# Building a minibinder around a leucine on an S-layer homology protein

On one helix of our target, an S-layer homology domain-containing protein from Eubacteriales, sits a leucine around which the binder's aromatic rings gather. Beyond it stretches a mostly hydrophobic surface, bordered by charged residues and a polar loop.

Target sequence: MKRKWLSALLSGALAAALTAAPVSAASVFTGETVDEWAVERVESAIRLELMPECLEGQDLRAEMTRAEFAALTVKLYEAMSGKLAEVPKQNPFRDTQDPEVLKAYGLGFVTGLTEDTFGGEEPVTREQAAVMLTAVYQYRNEDNRKAFLLWVALYGRDNDLNDDSNLTEQQASNMLAGIYHKLDTVISSVGAKEFADDGEISDWAKNSVYFMEKNGIITGVGGDRFDPQADIQAQAALVMSVQMLQKLG

Starting minibinder, 65 residues: DEDEYDELKKYARIIAKQFSQLLEIAEDNGESEEQIDLIEDAYDLFLEVAEEYFGKDGDFDFRKR

Modelled complex:
């Protein structure tokens, strides 16, 4: 009892400390480098140490490169885990030695365009961003799909269910409550409302796109569209990273 | 490990049947479309994951019976 109360207090104290962060990041407050709609989230990204060095002092309205996004995934990983990423021993790419790219690759957040090229100057699409952010989530969180299956199966065992069992009202309520909790954290398109342009979302990105949408991390662009092939701005990626850390961190 | 796999598969089938019963009860009771959709979505997710781990031969979808 006292320890649960203390945990809640410590969580509240941490939140208060985050809201009291200094207002010293004046360079990102100009309309010349960050659009007004993004200013608050970009300020949060700085306080949360999500701003990669490659974006410092840059025009964040610009479209993001793969190398810049890789650096962002590393920052997000370090913020979520409390650990520093390490540069892997082997560099499979002939076109980059960027340590942030190599860290992101070693952690599994990014892949090459070919077996030996990364393509760090190429743009990032919205669906690619969804996949990369989902990979950061999966690294920190065990396979929630398997955990969901195991939780449901163990529920049956722990409640002595068999082929002839009918759920009691209490058992049904408990099962629904548990299921409801899991739906928001399982990487899947199940339970998501389809975008009008669902057919434009690559099959390999579909689970990640809908997972990010249903958690409010990467939302549509209006008109019930996701616009999966559009390139993303650096300021948009920073907003997404803050929302991911706050919602799923 | 193989005993654990078989036990989990056994309970996964039992729970899949319970999902089907729960959906029937919710429909018969006239529960809201939103609540029925949540149950159906959870069942669809469970089926997706169960077939991934135990194979499609597991026959976890009792709605088709």
């Amino acid at each position: 009892m006292k320890r649960k109360w203390l945990s809640a207090l410590l969580s509240g104290a941490l939140a208060a400390a985050l809201t009291a962060a200094p207002v010293s990041a004046a360079s990102v407050f100009t309309g010349e480098t960050v659009d007004e709609w993004a200013v608050e989230r970009v300020e949060s990204a700085i306080r949360l140490e999500l701003m990669p060095e490659c974006l410092e002092g840059q025009d964040l309205r610009a479209e993001m490169t793969r190398a810049e996004f890789a650096a962002l995934t590393v920052k997000l990983y370090e913020a979520m885990s409390g650990k520093l990423a390490e540069v892997p021993k082997q560099n499979p790419f002939r076109d980059t030695q960027d340590p942030e790219v190599l860290k992101a690759y070693g952690l599994g957040f990014v892949t090459g365009l070919t077996e030996d090229t990364f393509g760090g100057e190429e743009p990032v699409t919205r669906e690619q961003a969804a996949v990369m952010l989902t990979a950061v989530y999966q690294y920190r969180n065990e396979d929630n799909r398997k955990a969901f299956l195991l939780w449901v199966a163990l529920y049956g065992r722990d409640n002595d269910l068999n082929d002839d069992s009918n759920l009691t009202e209490q058992q049904a309520s408990n099962m629904l409550a548990g299921i409801y909790h899991k739906l928001d954290t399982v990487i899947s398109s199940v339970g998501a409302k389809e975008f009008a342009d669902d057919g434009e979302i690559s099959d390999w990105a579909k689970n990640s796109v809908y997972f990010m949408e249903k958690n409010g991390i990467i939302t549509g662009v209006g008109g019930d569209r996701f616009d999966p092939q559009a390139d993303i701005q650096a300021q948009a990626a920073l907003v997404m990273s803050v929302q991911m850390l706050q919602k799923l961190g | 490990d193989e005993d654990e796999y078989d036990e989990l598969k056994k309970y996964a089938r039992i729970i899949a049947k319970q999902f089907s019963q729960l959906l029937e009860i919710a429909e018969d009771n006239g529960e809201s479309e939103e609540q029925i959709d949540l149950i159906e979505d959870a069942y669809d997710l469970f089926l997706e994951v169960a077939e991934e781990y135990f194979g499609k031969d597991g026959d976890f979808d009792f709605r088709k019976r």

Every structure and binding outcome here is a computational prediction, not a measurement.

That leucine is the target's Leu149. The binder's second helix runs past it toward Tyr180, while its first helix crosses Gly156 and meets the loop from Leu161 to Leu167. All mutations are in the binder, and residues numbered above 65 belong to the target. Each variant is made from, and compared with, the best design so far, called the reference.

## Around Leu149 and Gly156

The first variant changes tyrosine 53 to glutamate, removing a ring that rests against Lys146 and Leu149. True or false: this is predicted to cost the binder some binding.

Result: True, predicted binding falls, and the starting design remains the reference. The variant cannot be placed confidently on the target. A negative charge near Lys146 is probably a poor substitute for a ring covering Leu149.

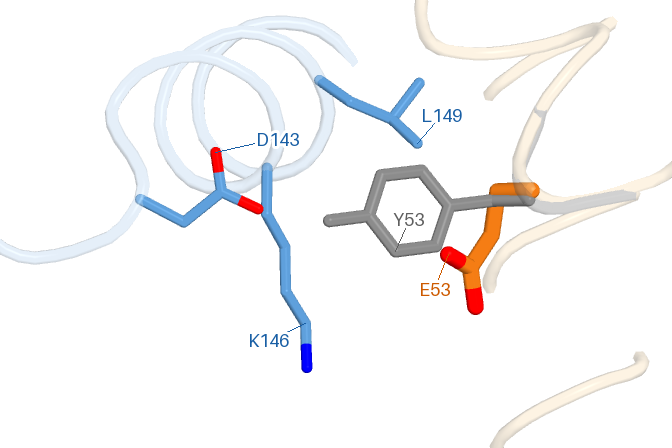
Tyrosine 53 to glutamate, overlaid on the earlier pose near Asp143, Lys146 and Leu149, with the old side chain gray, the new one orange and target residues blue. Each close-up shows one of several predicted models, with close polar atoms joined by dashes; the text follows the consensus of the predictions, so the two can differ.

The next variant pairs tyrosine 11 to tryptophan with isoleucine 15 to methionine. Tyr11 lies over Ala153, Gly156 and Arg157, while Ile15 touches Val152 and Met175. With both introduced, is binding predicted to drop?

Result: No, it is predicted to rise sharply, and this becomes the reference. Trp11 keeps the tyrosine's partners and adds Leu161. Met15 meets Val152, Gly156 and Leu161, while the binder's Glu48 loses its hydrogen bond to Ser188. Glycine has no side chain, so a broader ring and a flexible methionine may fill the space above Gly156, though their contributions cannot be separated.

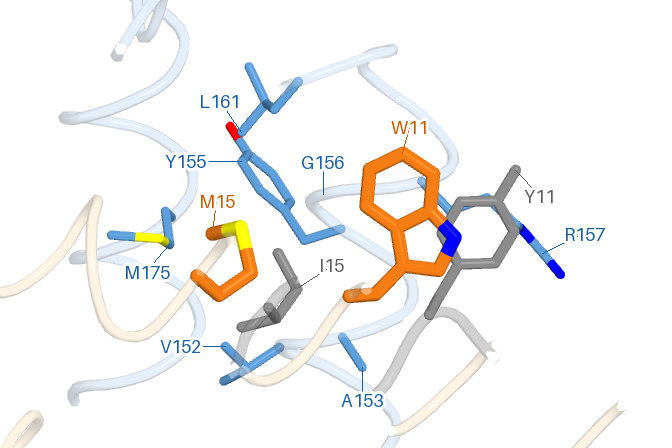
Tyrosine 11 to tryptophan and isoleucine 15 to methionine, beside the target's Val152, Gly156, Arg157 and Leu161.

Now take isoleucine 14 to tyrosine with methionine 15 to lysine. Ile14 touches Leu161 and Asn162, and Met15 covers Val152, Gly156 and Leu161. Does the pair weaken the modelled interaction?

Result: Yes, it weakens greatly in the prediction, and no reliable pose emerges. Burying lysine's charge on a hydrophobic patch is a likely cause, although the bulkier Tyr14 could contribute.

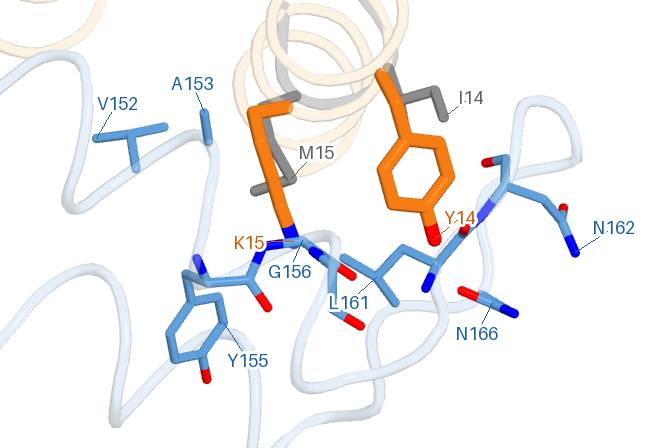
Isoleucine 14 to tyrosine and methionine 15 to lysine, overlaid on the earlier pose near the target's Val152, Leu161 and Asn162.

Another variant combines tryptophan 11 to tyrosine with methionine 15 to asparagine. Both existing residues contact Gly156 and Leu161. Should we expect it to bind less or more avidly than the reference?

Result: Far less avidly, by prediction, with no trustworthy placement. The starting design docks with Tyr11, so suspicion falls on the short, polar Asn15. Position 15 seems to need a hydrophobic side chain.

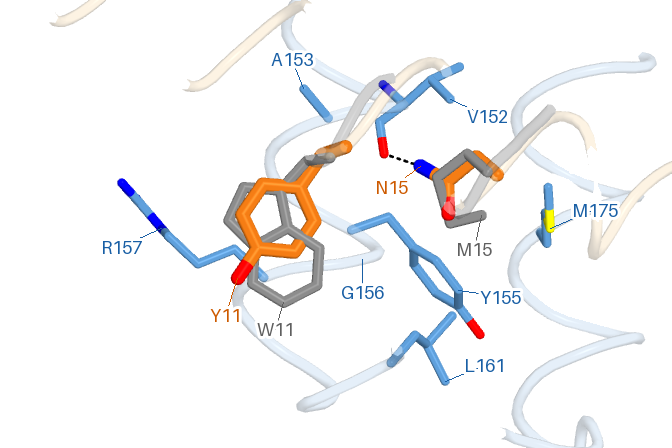
Tryptophan 11 to tyrosine and methionine 15 to asparagine, with the target's Val152, Gly156 and Leu161.

## The helix from Met175 to Leu183

Consider phenylalanine 19 to tyrosine with alanine 50 to isoleucine. Phe19 sits against Met175 and Ile179, and Ala50 only grazes Leu149. True or false: the binder is no longer predicted to bind as well as the reference.

Result: True, computed binding is much poorer. Both positions keep their partners, but the binder's Met15, Leu45 and Phe46 lose touch with Gly156, Phe148 and Leu149, respectively. A hydroxyl in oily surroundings, extra bulk at position 50, or both may disturb the fit.

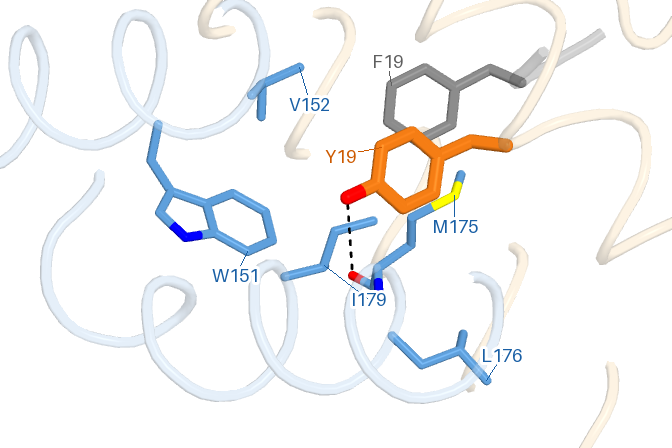
Phenylalanine 19 to tyrosine, near the target's Val152, Met175 and Ile179.

Next come isoleucine 39 to leucine and tyrosine 53 to arginine. Ile39 touches Leu176, and Tyr53 leans on Lys146 and Leu149. True or false: the pair would cost some predicted binding.

Result: True, the model loses binding. Leu39 still meets Leu176, but Arg53 keeps only Leu149, and the neighbouring Phe54 comes off that leucine. Arginine may be unwelcome beside the positive Lys146, although either mutation could matter.

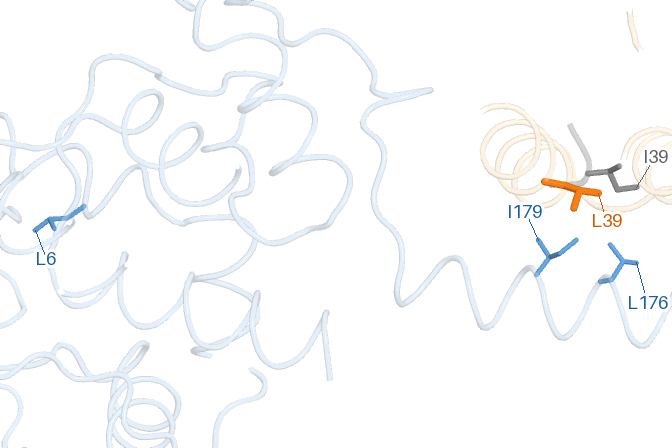
Isoleucine 39 to leucine, with the target's Leu6, Leu176 and Ile179.

Isoleucine 39 to leucine returns, now with glutamate 31 to proline. Ile39 rests on Leu176, while Glu31 lies in a binder loop without lasting target contact. Assuming both mutations, is binding predicted to drop?

Result: No, it is predicted to stay about level, and the reference stands. Leu39 adds Ile179 and Pro31 brushes Tyr180, with mixed gains and losses elsewhere. This suggests that Arg53 is the costly mutation in the previous variant.

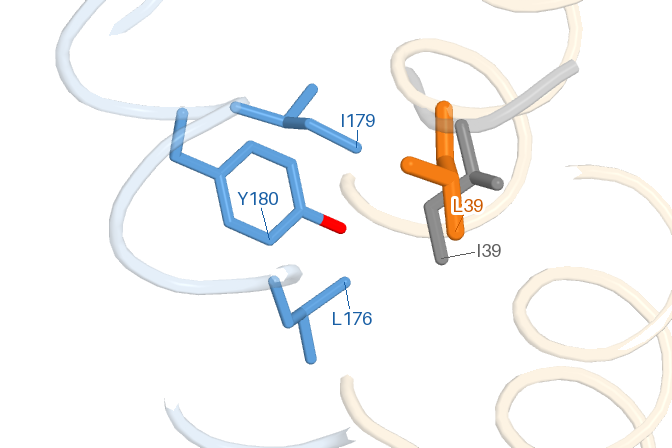
Isoleucine 39 to leucine near the target's Leu176, Ile179 and Tyr180, with the old binder overlaid on the new pose.

Alanine 42 to lysine lengthens a residue that only skims Phe148, Ile179 and Leu183. Does it weaken the predicted interaction?

Result: Yes, the modelled interaction weakens. Lys42 lies against Tyr180, hydrogen bonds to its backbone and forms a salt bridge with Asp184. However, the binder shifts, separating Trp11 from Arg157 and Met15 from Gly156. The long side chain apparently gains its contacts at the first helix's expense.

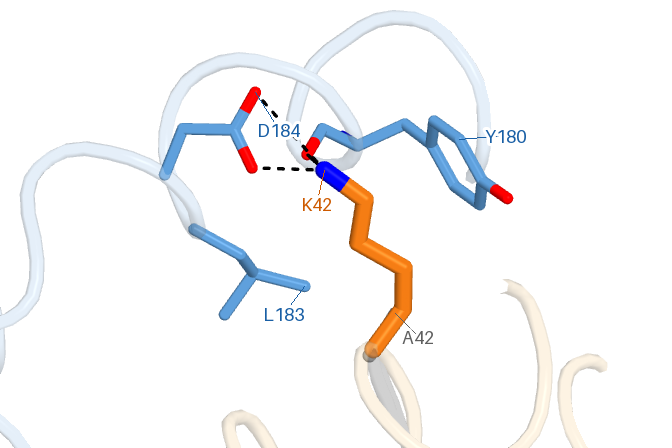
Alanine 42 to lysine near the target's Tyr180, Leu183 and Asp184, with the old binder overlaid on the new pose.

## The polar loop and the surface beside it

This variant changes glutamine 18 to lysine and leucine 38 to phenylalanine. In the reference, Gln18 touches Leu167 and hydrogen bonds to the Asn162 backbone, while Leu38 meets Tyr180. Is predicted binding less or more avid?

Result: More avid, by prediction, and both mutations enter the reference. Lys18 bonds to the backbones of Asn162 and Ser165 and lies along Leu161, Leu167 and Met175. Phe38 spreads across Leu176, Ile179, Tyr180, Leu183, Val190 and Gly191, and the binder's Lys17 gains a salt bridge with Asp163. Lysine's oily stem and charged tip seem suited to the loop, and the ring to the hydrophobic patch, but neither is tested alone.

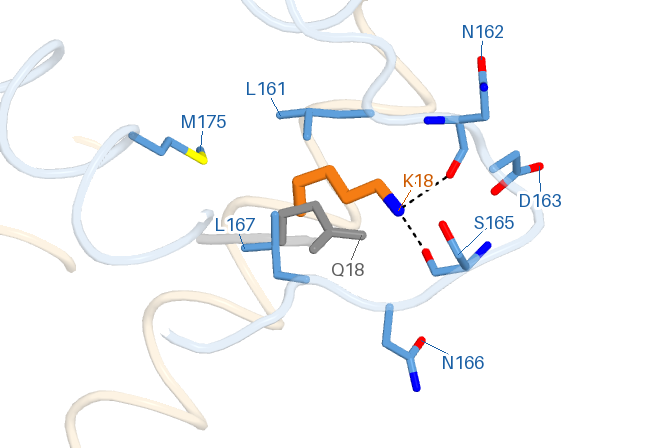
Glutamine 18 to lysine, among the target's Asn162, Ser165, Leu167 and Met175.

Then come lysine 18 to isoleucine and isoleucine 39 to phenylalanine. Lys18 holds the loop's backbone, and Ile39 contacts Leu176. True or false: predicted binding falls short of the reference.

Result: True, it is predicted to fall far short, and the docking is uncertain. Isoleucine's side chain cannot make lysine's hydrogen bonds, which may explain the loss, though Phe39 might also crowd the interface.

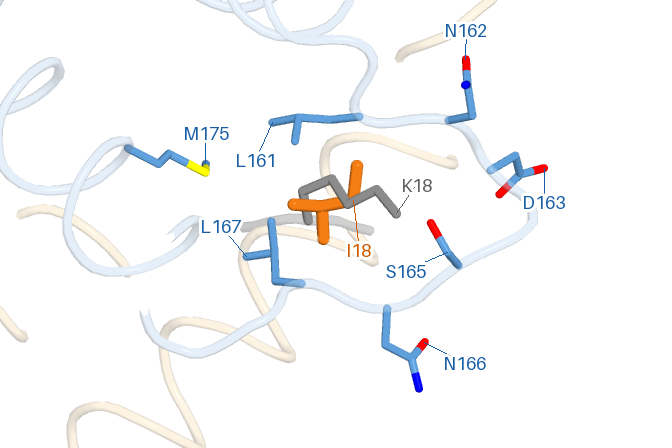
Lysine 18 to isoleucine, overlaid on the earlier pose near the target's Asn162, Ser165 and Leu167.

## From Leu149 across to Leu176

Alanine 12 to threonine enlarges a residue in faint contact with Leu149 and Ala153. True or false: this would cost predicted binding.

Result: False, computed binding is essentially retained, and the reference keeps Ala12. Thr12 settles against Leu149 as Phe54 leaves it, so the changes may cancel.

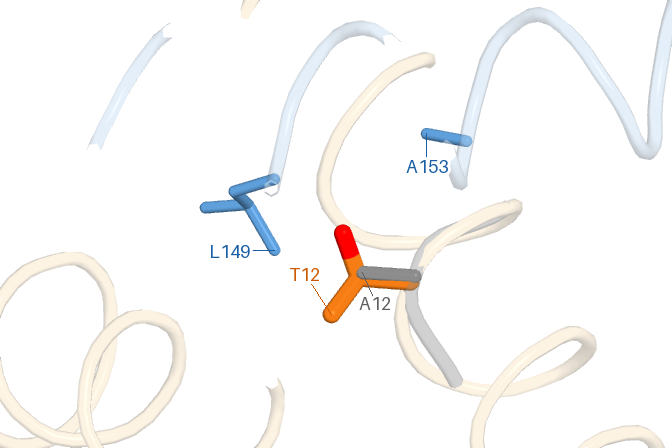
Alanine 12 to threonine, beside the target's Leu149 and Ala153.

Suppose we introduce glutamine 35 to isoleucine and alanine 50 to glycine. Gln35 rests on Leu176, and Ala50 just reaches Leu149. Is binding predicted to drop?

Result: Yes, it is predicted to drop steeply. The pose shifts, Ile35 meets Tyr180, Gly50 makes no stable contact, and Trp11 leaves Gly156 and Leu161. Glycine may loosen the second helix, or Ile35 may favor a different seating.

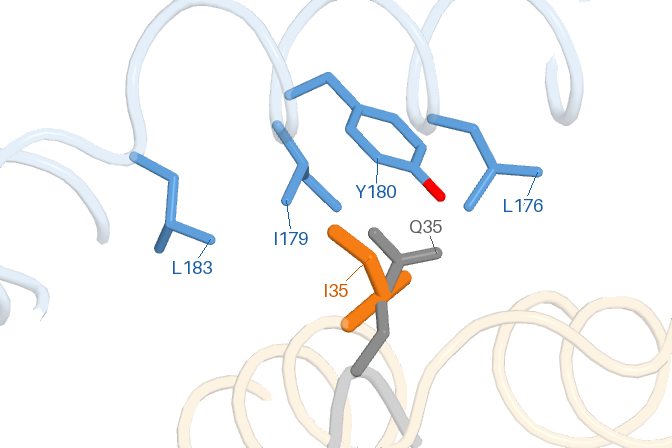
Glutamine 35 to isoleucine near the target's Leu176 and Tyr180, with the old binder overlaid on the new pose.

Leucine 22 to tryptophan replaces a residue nestled against Ala172, Met175 and Leu176. Does it weaken the computed interaction?

Result: Yes, the predicted interaction is weaker. Trp22 adds Leu167 and Ile179, but Lys18 and Phe19 both lose Met175, and Phe19 also loses Val152. The large ring probably displaces useful neighbours.

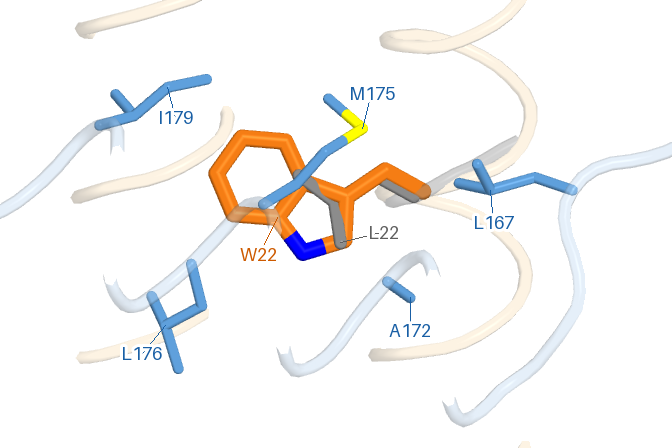
Leucine 22 to tryptophan, among the target's Leu167, Ala172, Met175 and Leu176.

Tyrosine 53 to glutamate is now tried on the current reference, where the ring still touches Lys146 and Leu149. Would you expect less or more avid binding?

Result: Less avid, the prediction says. Glu53 has no steady partner, and the binder adopts a different pose. As with the earlier glutamate and arginine variants, a charged residue seems unable to replace this ring.

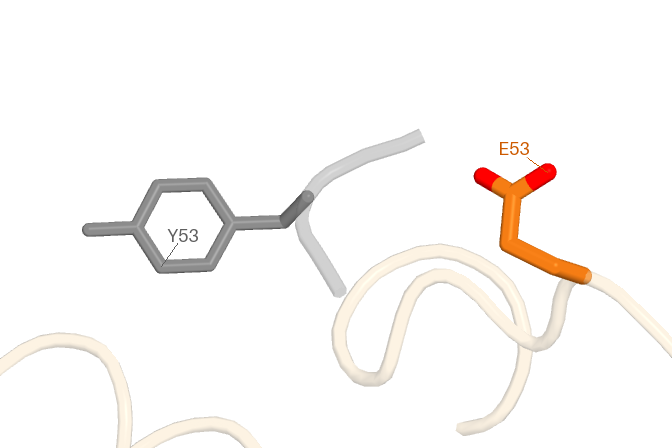
Tyrosine 53 to glutamate, with the old binder overlaid on the new pose.

Isoleucine 39 to methionine puts an unbranched chain where isoleucine touches Leu176. True or false: the variant is expected to bind less well than the reference.

Result: False, it is predicted to bind about as well, and the reference keeps Ile39. Met39 retains Leu176, although Leu22 loses Met175. This position appears to accept various medium-sized hydrophobic residues.

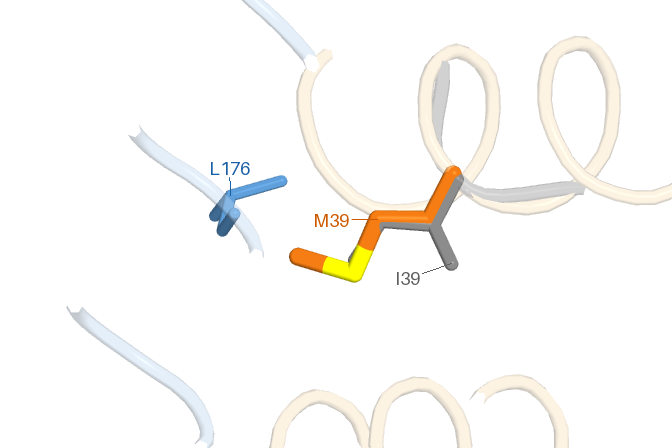
Isoleucine 39 to methionine, beside the target's Leu176.

## Along the binder's second helix

Alanine 42 to proline alters a helical residue that lightly touches Phe148, Ile179, Leu183 and Val190. True or false: this would cost the binder predicted binding.

Result: False, it gains binding in the model and becomes the reference. Pro42 sits against Tyr180 and Val190, and the backbone of Phe38 gains a hydrogen bond to Tyr180. Proline often disrupts helices because it cannot donate the usual bond to the carbonyl four residues earlier. Here that may free Phe38's carbonyl for the target, without lysine's length.

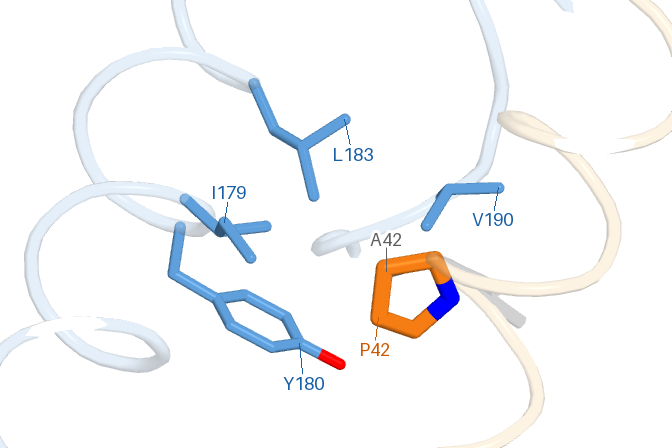
Alanine 42 to proline, near the target's Ile179, Tyr180, Leu183 and Val190.

Phenylalanine 54 to alanine removes a ring whose target partner is Leu149. With this mutation, is binding predicted to drop?

Result: Yes, the predicted drop is large. Ala54 has no steady contact and the pose shifts, taking Glu7 and Trp11 off Arg157 and Leu8 off Leu150. The Thr12 variant loses Phe54's contact with little effect, so the ring may matter more for bracing the binder's helices.

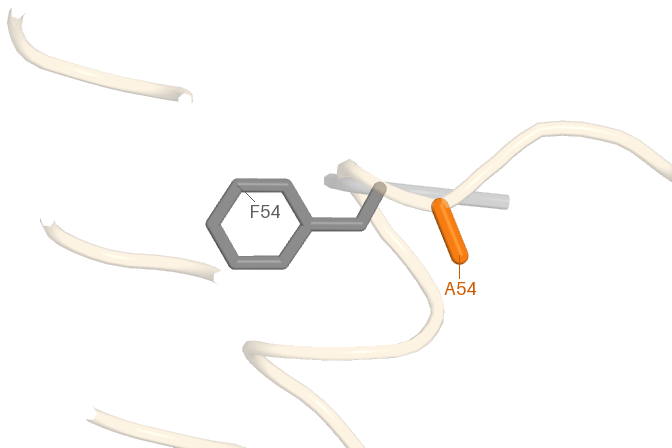
Phenylalanine 54 to alanine, with the old binder overlaid on the new pose.

Leucine 45 to isoleucine moves the branch point of a side chain lying against Phe148 and Val190. Does it weaken the modelled interaction?

Result: Yes, predicted binding weakens, so Leu45 stays. Ile45 keeps both partners and adds Leu183, while Pro42 loses Val190. The contacts do not clearly explain the decline, though branching near the backbone may suit this helix less well.

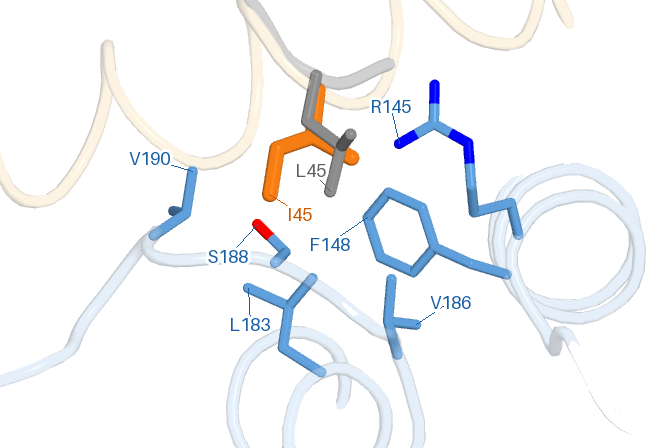
Leucine 45 to isoleucine, among the target's Phe148, Leu183 and Val190.

## What this target wants

The best design carries Trp11, Met15, Lys18, Phe38 and Pro42. It is predicted to bind far better than the start, with a confidently modelled interface.

Final sequence: DEDEYDELKKWARIMAKKFSQLLEIAEDNGESEEQIDFIEDPYDLFLEVAEEYFGKDGDFDFRKR

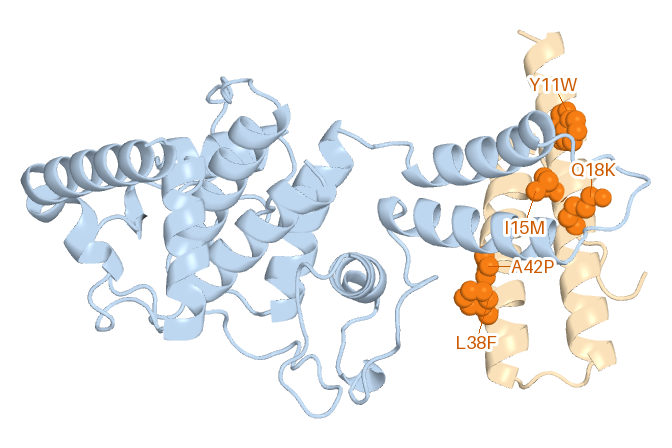
The final complex, with the target pale blue, the binder pale orange and side chains that differ from the start as orange spheres.

On the binder's first helix, the predictions favor a broad aromatic at 11 together with a flexible hydrophobic residue at 15, covering the target's Gly156 and Leu161. Lys18, favored jointly with Phe38, supplies hydrogen bonds to the target loop, while Phe19 and Leu22 cover Met175.

On the second helix, they favor an aromatic at 38 and proline at 42 beside Tyr180, leucine at 45, and rings at 53 and 54, which join Phe46 around Leu149. Salt bridges to the target's Arg145, Arg157 and Asp163 line the edges, though no variant tests them directly.

The predictions argue against polar or charged residues at 15, charges at 53, tryptophan at 22, lysine at 42 and trimming the ring at 54. Extra contacts at one position are no guarantee of better predicted binding, especially when neighbouring residues lose theirs.